# A nanobody on a YtkA-like domain: side-chain replacements and predicted binding

## The starting interface

The target is a YtkA-like domain-containing protein from Hyphomicrobiales, and the binder is a nanobody. All structures and binding outcomes here come from a structure prediction model; none is measured in an assay. Numbering runs sequentially along each chain as shown, not by an antibody scheme.

Target sequence: MSRLPPTASLAVLALLTAAPALAADRATVAVSCVPAGSSLVFDCTFRLTNARTGAPLDGAELTVGADMPSMPLAHNVRPVAAKPTGAPGEYTARLELEMTGDWALRIKVGGPLRDQLVEVLSFTEDAAGPPARKAGRPRPGDRR

Starting binder sequence: EVQLVESGGGLVQAGGSLRLSCVASGITFDGFAMAWYRQPPGNERDWVATIFGERTAYADSVKGRFTVSRDNAKNTLYLQMNSLEPEDTATYYCWDFEYKIWGQGTLVTVSS

The starting design sits across target strands and a nearby loop. In CDR1, binder F32 lies against A30, V31, S32 and R47 of the target, while D30 forms a salt bridge with R47. In CDR2, F52 rests on target T45. CDR3 contributes the most varied chemistry: W95 covers P130, F97 contacts S32 and G129, E98 forms a salt bridge with R47 and touches A30, and K100 pairs with E119 while hydrogen-bonding to the backbone of V29. From the framework, W47 meets D126 and A127, and W102 meets P130. Binder D60 lies close to target D126, and both are negatively charged.

## CDR loops over the strands and the P130 loop

The first mutant combines F32Y in CDR1 with F52I in CDR2. It seems that this variant binds the target less strongly than the current lead, by prediction, so the starting design is kept. Y32 gains a hydrogen bond to target E90 but no longer contacts A30, V31 or S32. I52 still touches T45 and adds S32. The binder also shifts, bringing W47 onto P35 and both T50 and A57 onto V34, while K100 loses its bond to the V29 backbone. A likely reason is that the polar tyrosine gives up nonpolar contact, though the paired replacements cannot be separated.

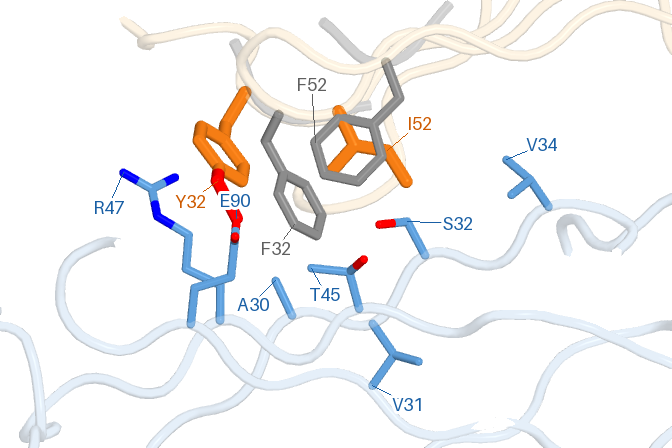
F32Y and F52I near target residues A30, V31, S32, V34, T45, R47 and E90, with the old side chains in gray, the new ones in orange and the target in blue. In every panel, a dashed line is a polar contact in that particular model; the discussion ignores those that don't recur across predictions.

The next mutant carries F97M, in CDR3. Introducing F97M is predicted to lower binding to the target sharply, and the lead is unchanged. F97 lies on target S32 and G129; for M97 the model settles on no reliable placement. Methionine is nonpolar too, so the loss probably reflects the missing flat, rigid aromatic ring.

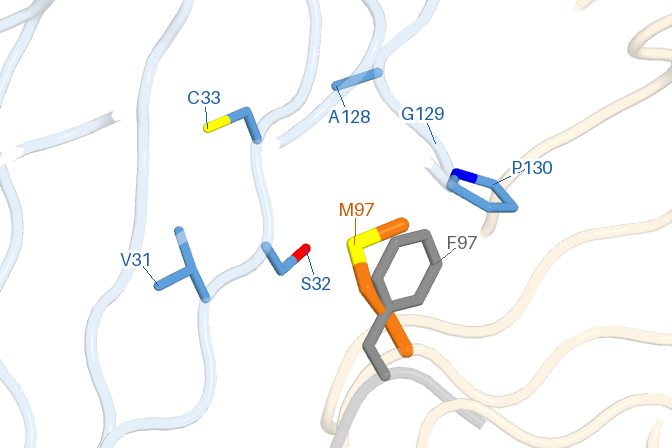
F97M near target residues V31, S32, C33, A128, G129 and P130.

W95F, also in CDR3, exchanges one aromatic residue for another. The modeled complex suggests that W95F, versus the current lead, greatly loosens binding to the target, and it is set aside. F95 still rests on P130, as W95 does, but the pose moves and framework W47 loses D126. Phenylalanine lacks the polar ring nitrogen of tryptophan, which may matter here, although the contacts at P130 do not show why the drop is so large.

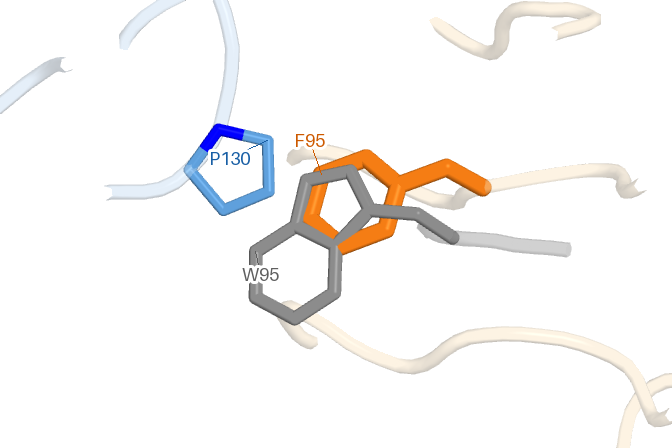
W95F beside target residue P130.

The following mutant returns to CDR1 with F32L. Next to the current lead, the F32L variant is predicted to bind the target far worse, so F32 stays. The phenylalanine spans A30, V31, S32 and R47, whereas L32 has no dependable modeled position. Leucine is nonpolar but smaller and not aromatic, and it probably cannot cover the same surface.

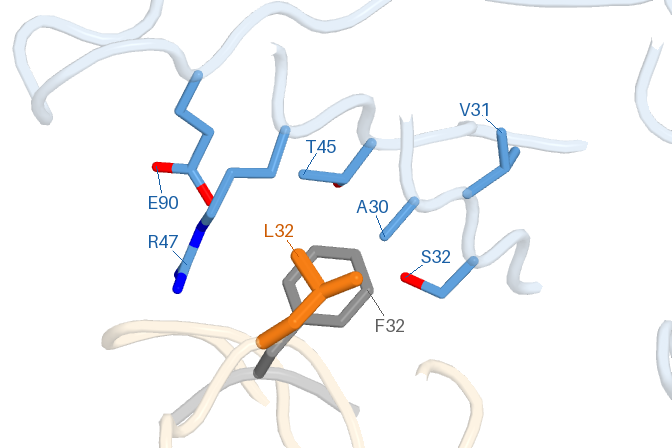
F32L near target residues A30, V31, S32, T45, R47 and E90.

F97L places leucine at the CDR3 position that faces S32 and G129. Once the F97L variant is adopted, the binder is predicted to hold the target much more loosely, and the lead is retained. As with methionine, the new side chain has no trustworthy placement. Two nonpolar but non-aromatic residues now fail to replace F97 in the predictions, which suggests that greasiness alone is not enough.

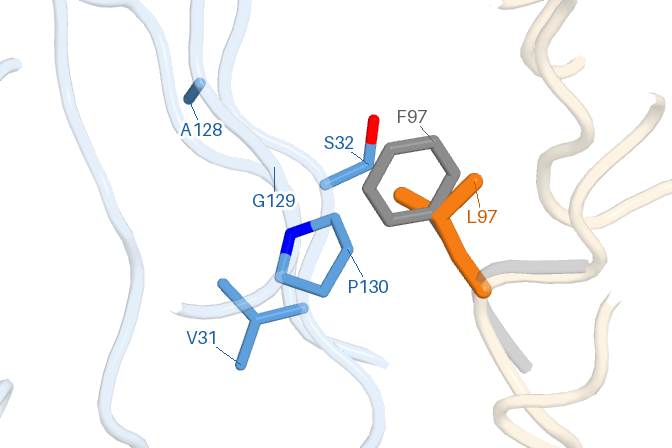
F97L near target residues V31, S32, A128, G129 and P130.

## The R47 contact and the center of CDR2

D30G removes the CDR1 side chain that pairs with target R47. It seems that the D30G variant binds the target about as strongly as the current lead, again by prediction, and the lead does not change. The salt bridge disappears, but the backbone of G30 hydrogen-bonds to R47 instead; E98 loses its contact with A30. The charge at position 30 therefore seems to add little to predicted binding.

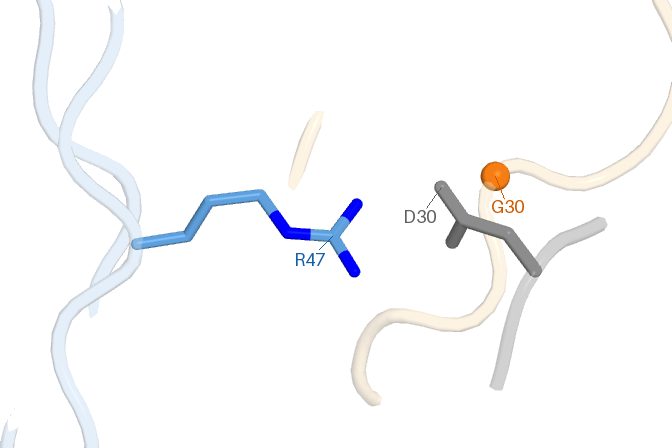
D30G beside target residue R47.

The next mutant pairs F52H with R55K, both in CDR2. Introducing F52H and R55K is predicted to raise binding to the target, and this mutant becomes the current lead. H52 keeps the contact with T45 and adds a hydrogen bond to E90. Neither R55 nor K55 holds a steady target contact. The pose shifts much as it does with F32Y and F52I: W47 reaches P35, T50 and A57 reach V34, F97 leaves G129, and K100 gives up the V29 backbone. Since that earlier mutant is predicted to be weaker, the shift alone does not explain the gain. The polar histidine beside E90 is a plausible contributor, but R55K is not tested apart from it.

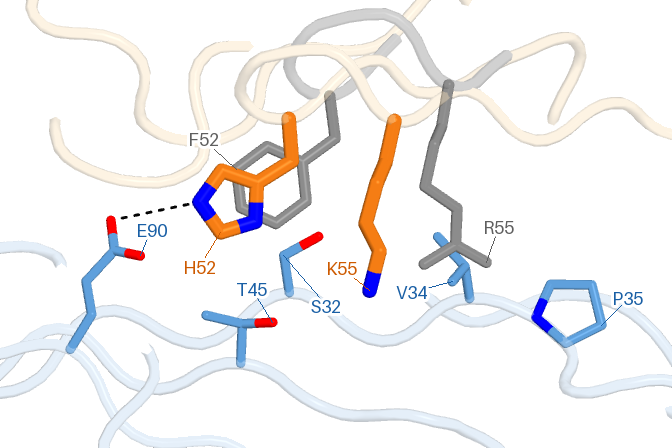
F52H and R55K near target residues S32, V34, P35, T45 and E90.

H52K then changes the new histidine to lysine. The modeled complex suggests that H52K, versus the current lead, loosens binding to the target by a wide margin, so H52 remains. The histidine touches T45 and bonds to E90; K52 has no settled position. A positive charge near an acidic residue might be expected to help, so simple charge pairing does not account for this result. Lysine's long, flexible chain may be harder to hold in place.

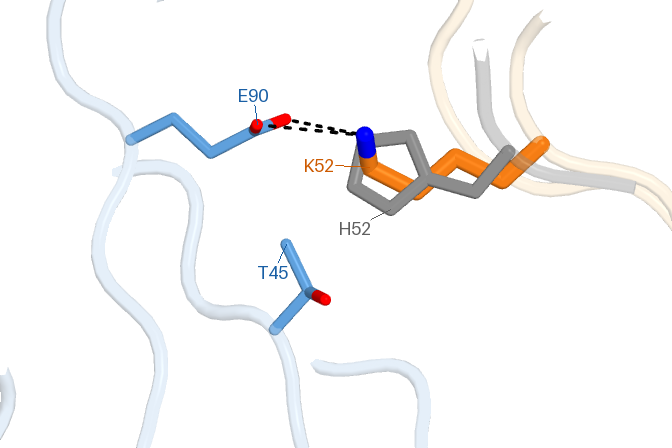
H52K near target residues T45 and E90.

D30Y brings a large aromatic residue to the edge of CDR1. Next to the current lead, the D30Y variant is predicted to bind the target about equally well, and the lead stands. D30 has its salt bridge with R47, while Y30 makes only marginal contact with the same residue. Position 30 again appears tolerant, in keeping with a minor role for its charge.

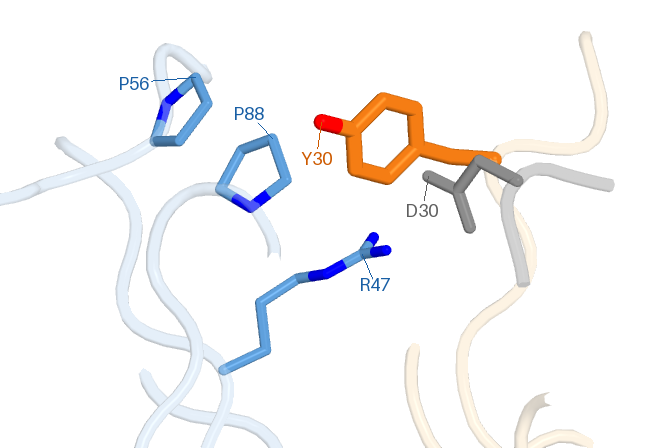
D30Y near target residues R47, P56 and P88.

## CDR1 together with CDR3

The next mutant joins G31S and F32Y, neighbors in CDR1. Once this variant is adopted, the binder is predicted to hold the target far more loosely, and it is not carried forward. In the lead, G31 only grazes R47, while F32 contacts A30, V31, S32, R47 and E90. Neither S31 nor Y32 has a reliable modeled position. The added polarity may disturb a largely nonpolar contact, but the pair does not show which replacement matters more.

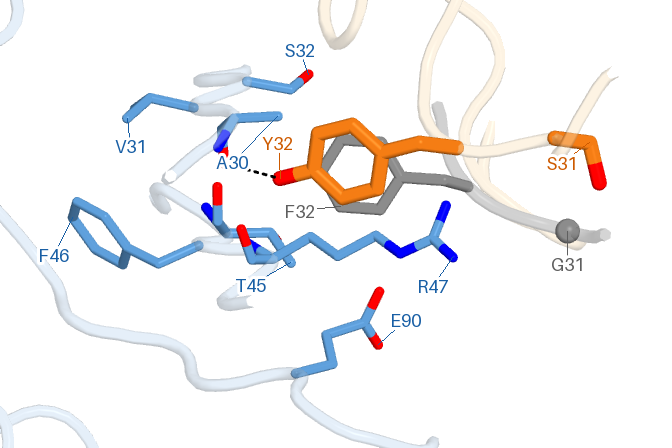
F32Y and G31S near target residues A30, V31, S32, T45, F46, R47 and E90.

Another mutant combines F32Y with E98I in CDR3. It seems that this variant binds the target less strongly than the current lead, as predicted, and the lead is kept. Y32 hydrogen-bonds to the backbone of A30, S32 and T45, yet it loses contact with V31 and E90. I98 lies against R47 but cannot form the salt bridge that E98 makes. The pose also moves. The new hydrogen bonds evidently do not offset the losses in the model, and the share of each replacement is unknown.

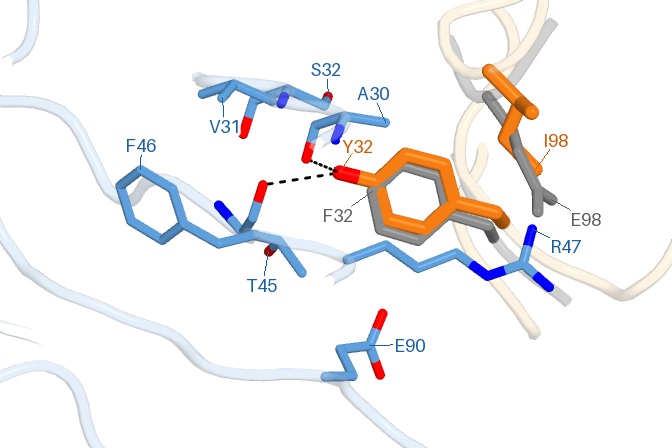
F32Y and E98I near target residues A30, V31, S32, T45, F46, R47 and E90.

The next mutant pairs A57Y in CDR2 with E98L in CDR3. Introducing A57Y and E98L is predicted to raise binding to the target, and this mutant takes over as the current lead. Y57 stays on V34, where A57 already sits, and offers a larger aromatic surface. L98 gives up the salt bridge with R47 and the contact with A30, but still rests against R47. K100 regains its hydrogen bond to the V29 backbone. Greater nonpolar coverage is a reasonable explanation, though it cannot be assigned to either replacement.

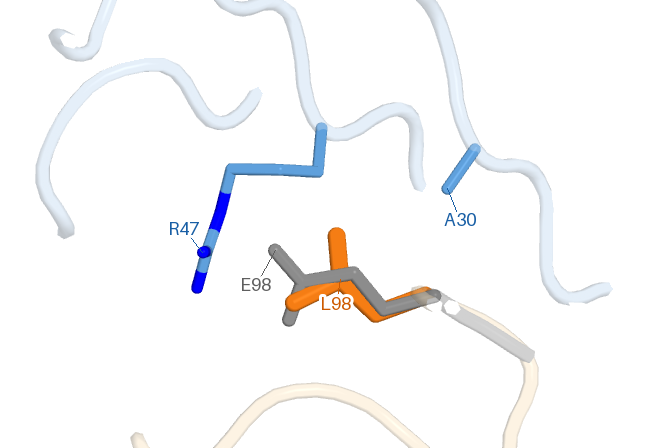
E98L near target residues A30 and R47.

D30L and F32Y change two CDR1 positions at once. The modeled complex suggests that this pair, versus the current lead, greatly loosens binding to the target, so both original residues stay. L30 loses the salt bridge and only skims R47. Y32 bonds to the backbone of A30 and T45 but no longer contacts V31 or E90. Lost nonpolar contact at position 32 may contribute, but the effect of D30L is not isolated.

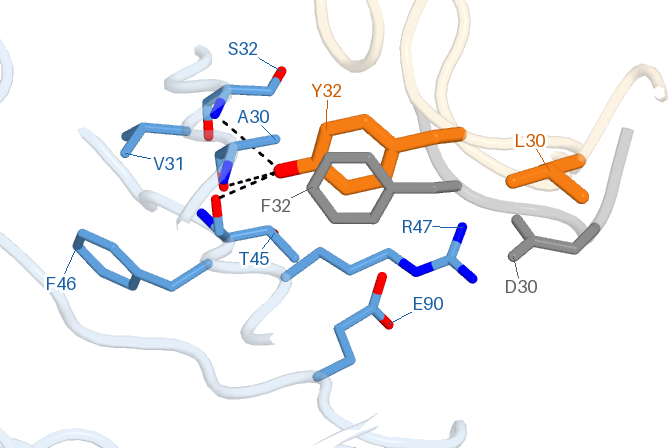
F32Y and D30L near target residues A30, V31, S32, T45, F46, R47 and E90.

## Polar pairs and the edge at P130

The next mutant joins T50Q in CDR2 with K100Y in CDR3. Next to the current lead, this variant is predicted to bind the target worse, and it is dropped. Q50 keeps V34 and gains a hydrogen bond to S32. Y100 touches A30 and hydrogen-bonds to E119, but the salt bridge with E119 and the bond to the V29 backbone are gone. F32 also loses T45. Losing the positive charge opposite E119 is a likely cost, although T50Q may share in the result.

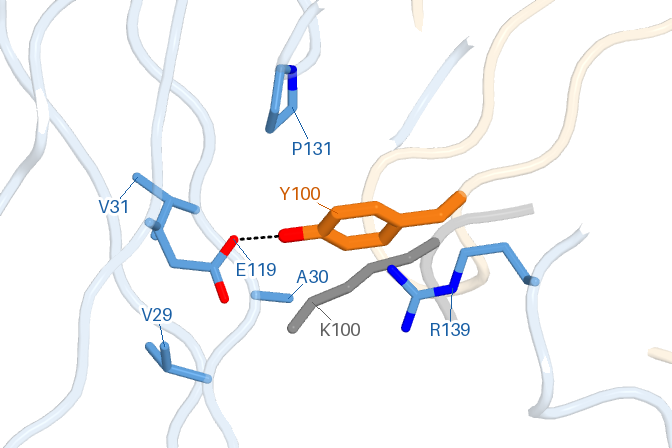
K100Y near target residues V29, A30, V31, E119, P131 and R139.

D30N swaps the CDR1 acid for its neutral counterpart of similar size. Once the D30N variant is adopted, the binder is predicted to hold the target about as before, and the lead is unchanged. The salt bridge with R47 gives way to a hydrogen bond from the backbone of N30. This happens even with L98 in place of the acidic E98, so a negative charge facing R47 does not seem essential to the prediction.

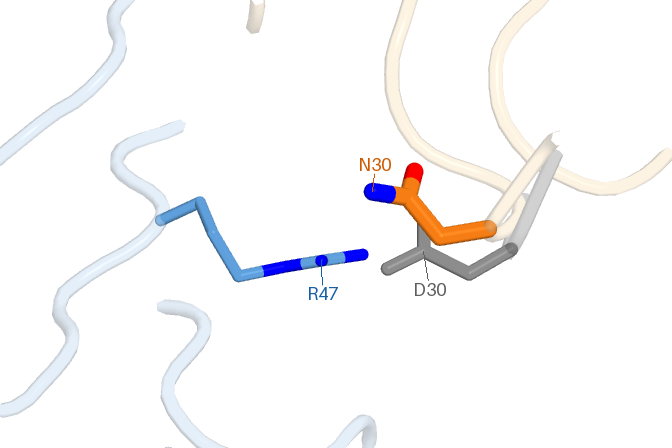
D30N beside target residue R47.

W95Y puts tyrosine at the CDR3 position over P130. It seems that the W95Y variant binds the target more strongly than the current lead, by prediction, and it becomes the new lead. Y95 rests on P130 just as W95 does, so the contacts do not explain the gain. Tyrosine is aromatic with a polar group, which may suit this exposed loop better than the wholly nonpolar ring of phenylalanine.

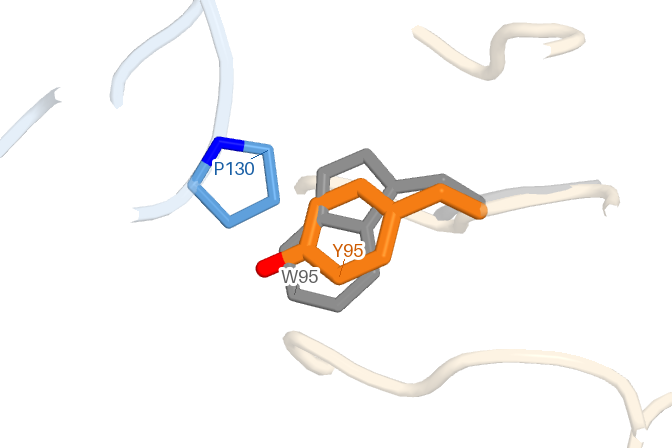
W95Y beside target residue P130.

The best design overall is this last lead, which carries F52H, R55K, A57Y, E98L and W95Y. It is predicted to bind far more strongly than the starting design, and its interface is modeled with confidence.

Best binder sequence: EVQLVESGGGLVQAGGSLRLSCVASGITFDGFAMAWYRQPPGNERDWVATIHGEKTYYADSVKGRFTVSRDNAKNTLYLQMNSLEPEDTATYYCYDFLYKIWGQGTLVTVSS

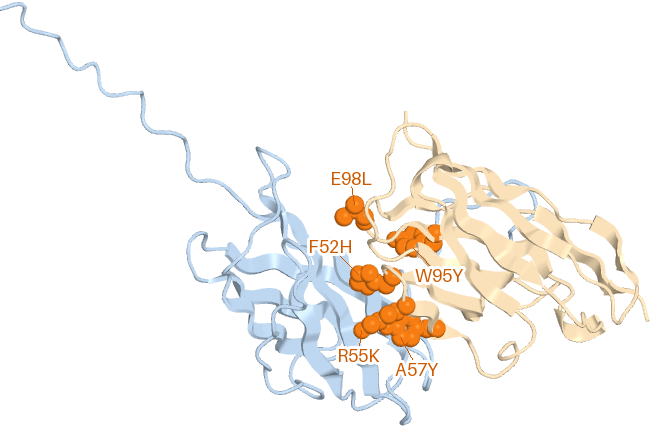
The whole complex, with the target in pale blue, the binder in pale orange and the side chains that differ from the start as orange spheres.

## What this target wants from a binder

The predictions favor an aromatic, nonpolar core. Phenylalanine at binder position 32 suits the surface around A30, V31 and R47: leucine is far worse, and tyrosine appears only in weaker mutants, though always with another replacement. Phenylalanine at 97, against S32, is also favored, since methionine and leucine both fail badly.

Around that core, polar groups need specific partners. Histidine at 52 fits between T45 and E90, whereas lysine does not. Lysine at 100 pairs with E119 and the V29 backbone and is best kept, although its only replacement is tested alongside T50Q. At 95, over P130, tyrosine is preferred to tryptophan, and phenylalanine is best avoided.

Other positions allow more freedom or leave more doubt. Position 30 accepts aspartate, glycine, tyrosine or asparagine with little predicted change. Tyrosine at 57, over V34, and leucine at 98, against R47, are favored as a pair, without evidence for either alone. Binder D60 still faces the like charge of target D126, and no replacement there is tested.